# Nanobody substitutions against a Verrucomicrobiota mRNA interferase

The nanobody covers a surface of this Verrucomicrobiota mRNA interferase made up of a strand near the N-terminus, neighboring strands and loops, and a short helical stretch near the C-terminus. Every structure here is a model, so each effect on binding is a prediction and not a measurement.

Target sequence: MNPSVITKINSFEVWLADFGFIGKIRPVLILSIPQENDARNLVVVLPLTSQIRGLRGEVNIGKPKWLPKQSAVNIQGIASIDANKLVRKMGKLTDSQITNIKEKLCEYLSL

Starting nanobody: EVQLAESGGGLVEPGGSLRLSCAASGRTSGITYLGWGRQAPGKQRELVATIVRTYYKEYVDSVKGRFTISRDNAKNTVYLQMNSLKPEDTAVYYCNAQLRPGRLYFAESWGQGTQVTVSS

Numbering is sequential along each chain, with no antibody numbering scheme. Each candidate makes substitutions in the nanobody and is compared with the working design, the best one up to that point.

## Glutamine 98 to tryptophan

Changing glutamine 98 to tryptophan in CDR3 greatly improves predicted binding. The glutamine hydrogen-bonds to the backbone of target Val87, whereas the tryptophan lies against target Thr7, Trp15, Arg88 and Lys89. Its broad ring probably gains more by covering nonpolar surface, including the carbon stems of the basic residues, than it gives up with that bond.

Elsewhere, binder Glu58 trades a salt bridge with target Arg88 for contact with Pro68, and binder Asp61 pairs with target Lys63. This candidate becomes the working design.

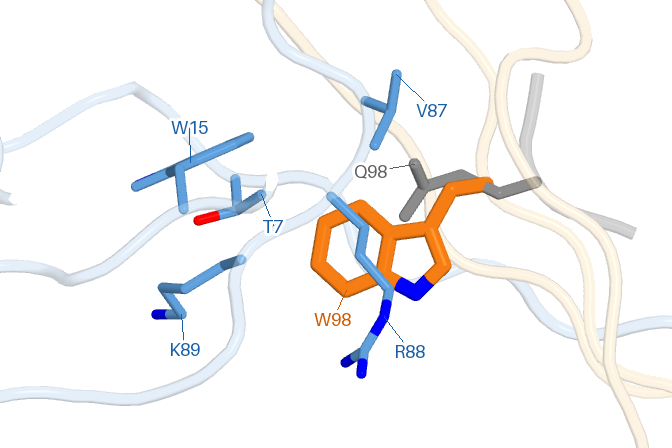
Glutamine 98 to tryptophan beside target Thr7, Trp15, Val87, Arg88 and Lys89, with the old side chain gray, the new one orange and the target blue. In every panel, a dashed line is a polar contact in that particular model; some don't hold up in repeat predictions, and the text doesn't count them.

## Leucine 104 to isoleucine

With leucine 104 to isoleucine, predicted binding is unchanged. Both CDR3 side chains touch target Pro34, Gln35 and Glu36, and isoleucine adds contact with Lys8 and a backbone hydrogen bond with Ile9. The additions bring no evident benefit, so leucine stays.

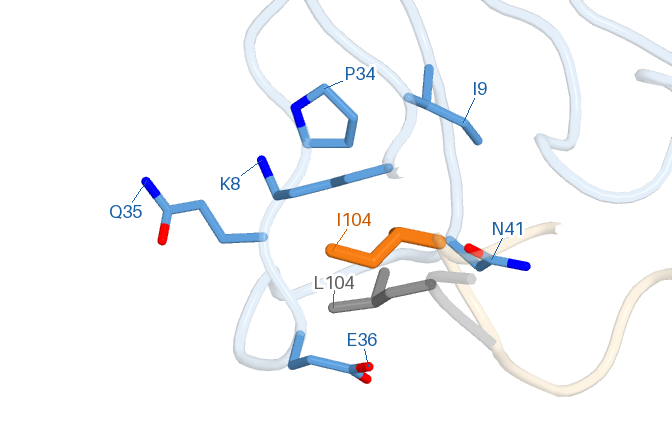
Leucine 104 to isoleucine, with target Lys8, Ile9, Pro34, Gln35, Glu36 and Asn41.

## Proline 101 to leucine

The candidate with proline 101 to leucine comes out ahead in the prediction. Proline has no lasting contact with the target, while leucine reaches from CDR3 to target Ile6, a natural hydrophobic partner. Binder Arg100 also gains hydrogen bonds to the backbone of target Asn84 and Leu86, so a freer loop may contribute. Leu101 joins the working design.

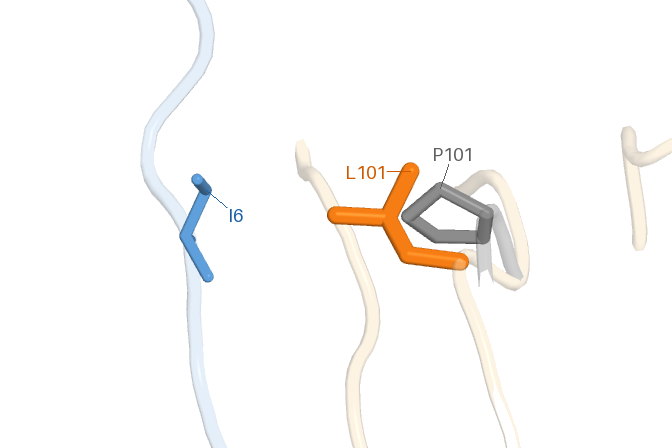
Proline 101 to leucine, with target Ile6.

## Threonine 32 to tyrosine and tyrosine 105 to alanine

Together, threonine 32 to tyrosine and tyrosine 105 to alanine reduce predicted binding. In CDR1, Thr32 touches target Val87 and hydrogen-bonds to its backbone, and the bulkier tyrosine keeps neither interaction. In CDR3, Tyr105 rests against target Lys8, whereas alanine only grazes Thr7 and Lys8. Either loss could be responsible, and neither substitution is kept.

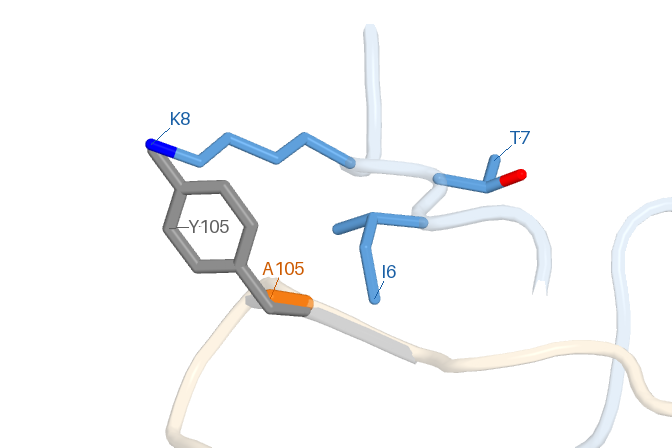
Tyrosine 105 to alanine, with target Ile6, Thr7 and Lys8.

## Tyrosine 55 to valine

Computed binding holds level with tyrosine 55 to valine. The CDR2 tyrosine touches target Ile25, and the shorter valine has no consistent partner, which suggests that this contact contributes little. The working design retains tyrosine.

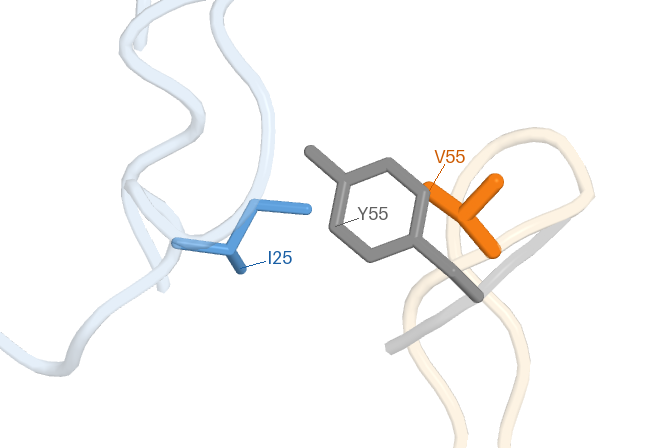
Tyrosine 55 to valine, with target Ile25.

## Valine 52 to isoleucine and arginine 103 to proline

Pairing valine 52 to isoleucine with arginine 103 to proline makes no appreciable difference to predicted binding. The longer Ile52 in CDR2 keeps target Ile25 and also reaches Leu16. In CDR3, Pro103 still touches target Asn41 but lacks the arginine's hydrogen bonds to that residue and to the Asp38 backbone. The effects may cancel or may each be small, and the pair is dropped.

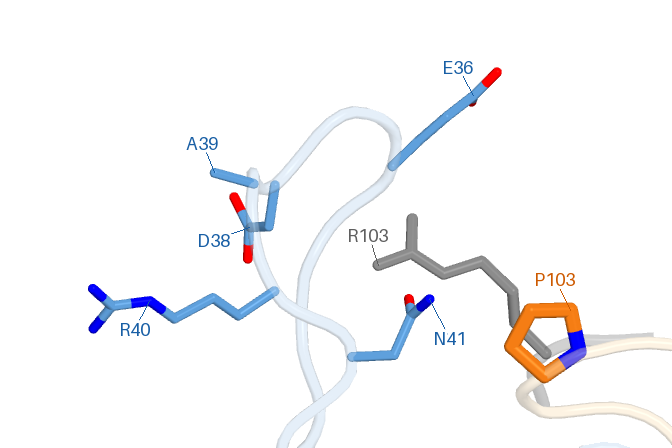
Arginine 103 to proline, with target Glu36, Asp38, Ala39, Arg40 and Asn41.

## Tryptophan 98 to glutamine

Reverting tryptophan 98 to glutamine is expected to give a weaker binder. The hydrogen bond to the target Val87 backbone returns, but the ring's contacts with Thr7, Trp15, Arg88 and Lys89 disappear. Even with Leu101 present, covering this patch seems worth more than the bond. Trp98 remains.

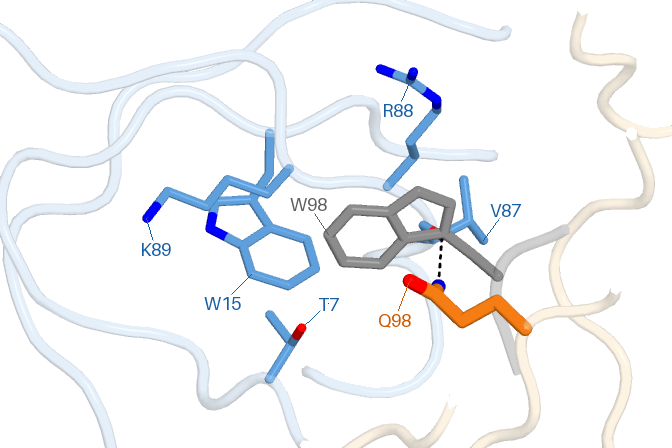
Tryptophan 98 to glutamine, with target Thr7, Trp15, Val87, Arg88 and Lys89.

## Tyrosine 105 to phenylalanine

Tyrosine 105 to phenylalanine leaves predicted binding about where it was. Either ring lies against target Lys8, so the hydroxyl appears dispensable. The working design keeps Tyr105.

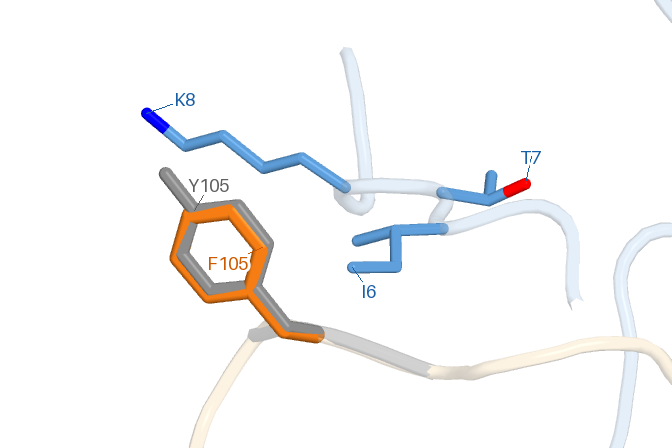
Tyrosine 105 to phenylalanine, with target Ile6, Thr7 and Lys8.

## Tyrosine 55 to isoleucine

The candidate with tyrosine 55 to isoleucine draws level in the prediction. Like valine, isoleucine gives up the contact with target Ile25 at no apparent cost, again suggesting a minor role for this position. It is not carried forward.

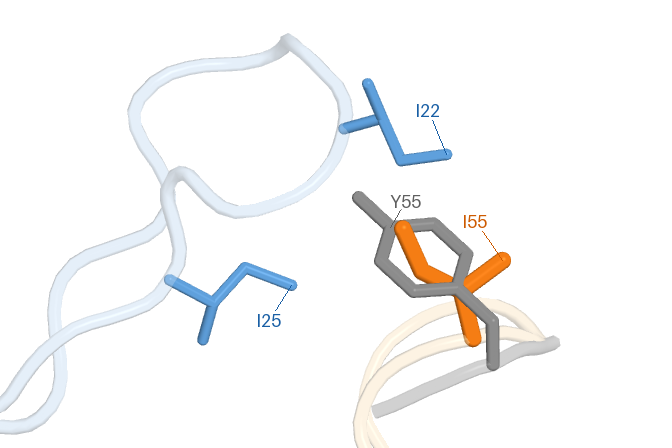
Tyrosine 55 to isoleucine, with target Ile22 and Ile25.

## Phenylalanine 106 to threonine

Computed binding goes down sharply with phenylalanine 106 to threonine. The CDR3 phenylalanine sits among target Ile9, Trp15, Leu86 and Val87 while its backbone hydrogen-bonds with that of Thr7. Threonine keeps this bond and adds another to the Thr7 backbone, but no longer reaches Leu86 or Val87. A small polar side chain probably leaves this hydrophobic pocket underfilled. Phe106 stays.

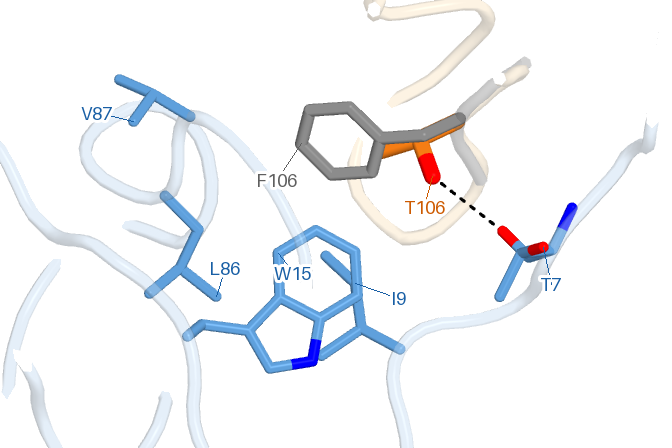
Phenylalanine 106 to threonine, with target Thr7, Ile9, Trp15, Leu86 and Val87.

## Tryptophan 98 to glutamate

Tryptophan 98 to glutamate is predicted to destabilize the complex substantially. An acid might seem suited to target Arg88 and Lys89, yet glutamate forms no salt bridge and only brushes Val87 and Arg88. As with glutamine, the ring's broad coverage is lost, and a charge beside nonpolar surface may add a further cost. The working design keeps tryptophan.

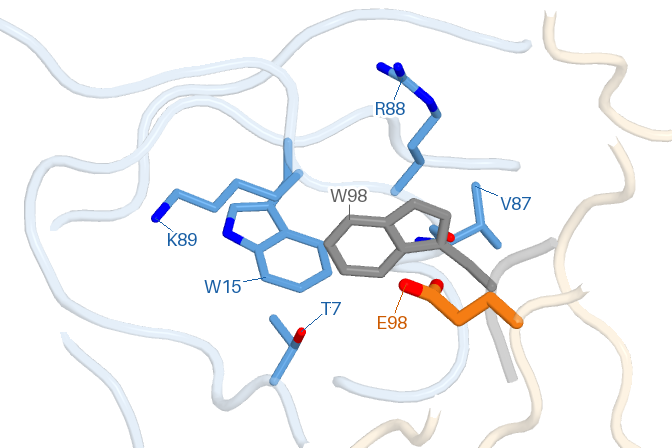
Tryptophan 98 to glutamate, with target Thr7, Trp15, Val87, Arg88 and Lys89.

## Leucine 101 to isoleucine

Predicted binding is essentially the same after leucine 101 to isoleucine. Both residues meet target Ile6, so hydrophobic reach seems to matter more than where the side chain branches. Leucine is retained.

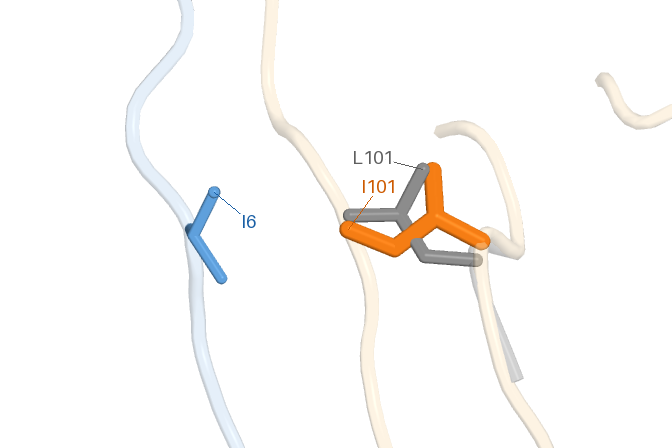
Leucine 101 to isoleucine, with target Ile6.

## Threonine 32 to leucine

With threonine 32 to leucine, the candidate comes out far behind in the prediction. Its modeled placement is too uncertain for the leucine's contacts to be described. Leucine is larger and has no hydroxyl to offer the target Val87 backbone, which may explain the result, although the structure cannot confirm it. Thr32 stays.

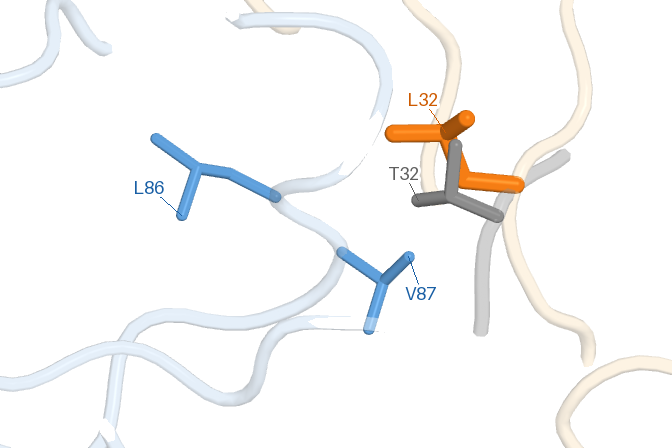
Threonine 32 to leucine, with target Leu86 and Val87.

## Glutamate 58 to aspartate

Glutamate 58 to aspartate has no clear effect on computed binding. The shorter acid in CDR2 touches target Pro68 as glutamate does, so chain length appears unimportant here. Glu58 remains.

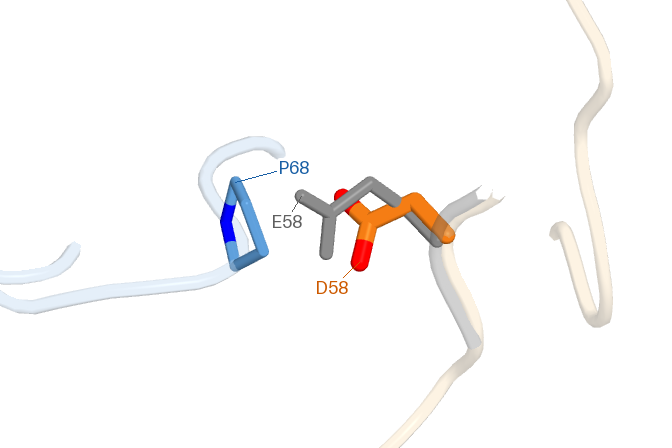
Glutamate 58 to aspartate, with target Pro68.

## Threonine 32 to isoleucine and serine 109 to leucine

Combining threonine 32 to isoleucine with serine 109 to leucine is expected to make a much weaker binder. Ile32 still touches target Val87 but loses the hydrogen bond to its backbone. In CDR3, Leu109 likewise replaces a hydrogen bond to target Ser4 with simple contact. The costs cannot be separated, though the result fits the other replacements of Thr32. Both substitutions are discarded.

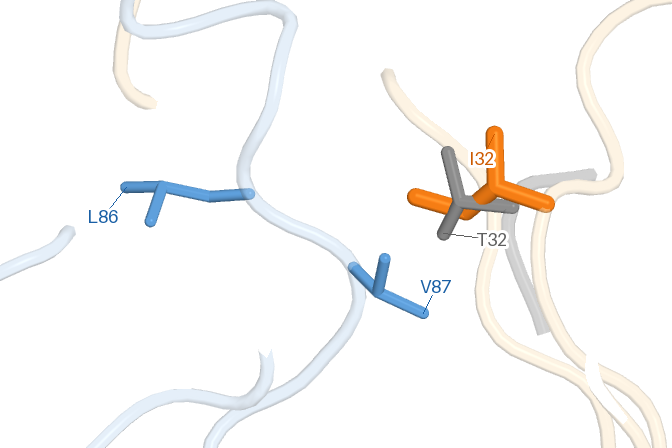
Threonine 32 to isoleucine, with target Leu86 and Val87.

## Tyrosine 33 to phenylalanine and arginine 100 to phenylalanine

Tyrosine 33 to phenylalanine together with arginine 100 to phenylalanine is predicted to stabilize the complex. In CDR1, Phe33 loses the tyrosine's hydrogen bond to target Arg88 but stays against that residue and adds Val87. In CDR3, Phe100 lies over target Ala83 and Asn84, giving up the arginine's hydrogen bonds to the backbone of Ala83, Asn84 and Leu86.

Binder Val52 and Leu104 also gain contacts with target Val87 and Ile33, respectively, while the salt bridge from binder Asp61 to target Lys63 is lost. Better nonpolar coverage may outweigh the lost polar bonds, but neither substitution can be credited alone. Both enter the working design.

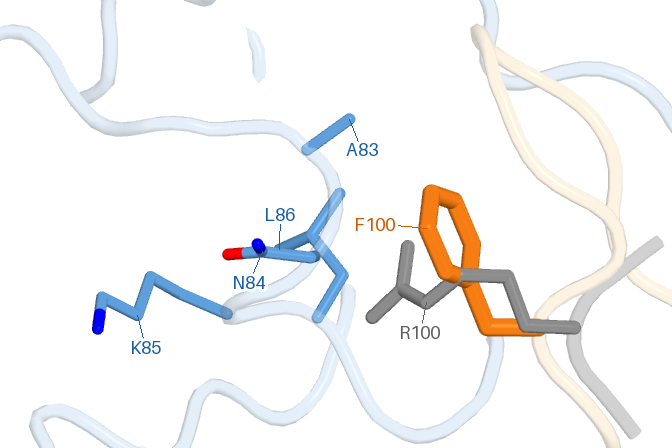
Arginine 100 to phenylalanine, with target Ala83, Asn84, Lys85 and Leu86.

## Phenylalanine 100 to tyrosine

Phenylalanine 100 to tyrosine leaves predicted binding unchanged. Both rings cover target Ala83 and Asn84, and the hydroxyl finds no hydrogen-bond partner on the target. Phe100 stays.

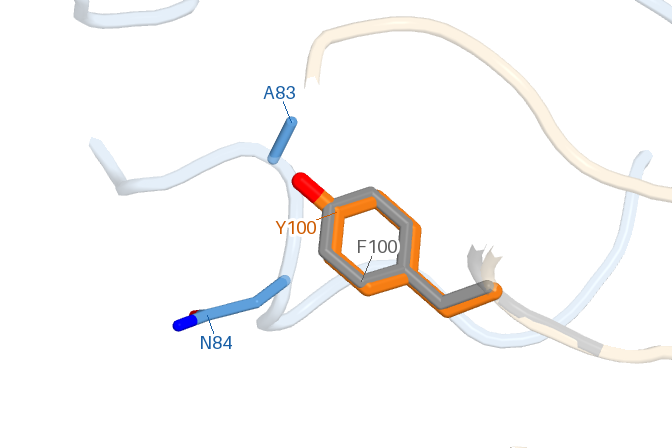
Phenylalanine 100 to tyrosine, with target Ala83 and Asn84.

## The resulting design

The best design overall carries tyrosine 33 to phenylalanine, glutamine 98 to tryptophan, arginine 100 to phenylalanine and proline 101 to leucine. It is expected to be a much stronger binder than the starting nanobody, and its interface is modeled with confidence.

Final nanobody: EVQLAESGGGLVEPGGSLRLSCAASGRTSGITFLGWGRQAPGKQRELVATIVRTYYKEYVDSVKGRFTISRDNAKNTVYLQMNSLKPEDTAVYYCNAWLFLGRLYFAESWGQGTQVTVSS

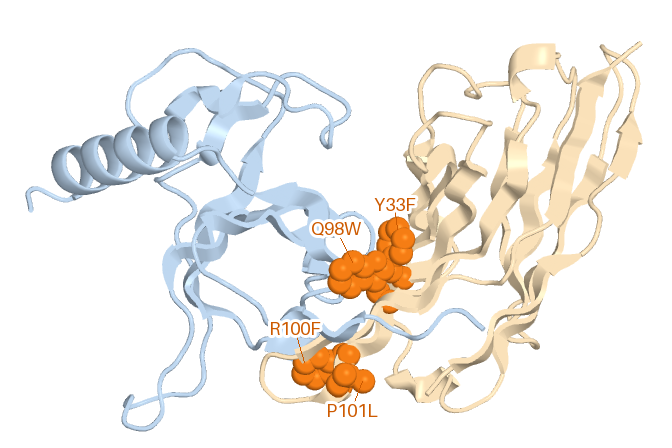
The whole final complex, with the target pale blue, the binder pale orange and side chains that differ from the start as orange spheres.

## What the predictions favor on this target

The predictions favor large aromatic CDR3 side chains around target Trp15. Binder Trp98 covers the patch it shares with Thr7, Arg88 and Lys89, and binder Phe106 fills the pocket it forms with Ile9 and Leu86. Leucine or isoleucine at binder position 101 suits target Ile6, and position 32 appears to need threonine's small size and hydrogen bond to the target Val87 backbone. Phenylalanines at binder positions 33 and 100 are favored as a pair, with tyrosine comparable at 100.

Binder positions 55, 58, 104 and 105 tolerate the single substitutions tried. Binder Arg53 keeps a salt bridge with target Asp18, and the CDR3 backbone hydrogen-bonds to target Val5, Thr7 and Ile9, although the value of these bonds is untested.

The predictions argue against smaller polar or acidic residues at binder positions 98 and 106, and against bulkier residues at 32. Above all, they disfavor giving up a well-fitted ring near target Trp15 for the prospect of a hydrogen bond or salt bridge.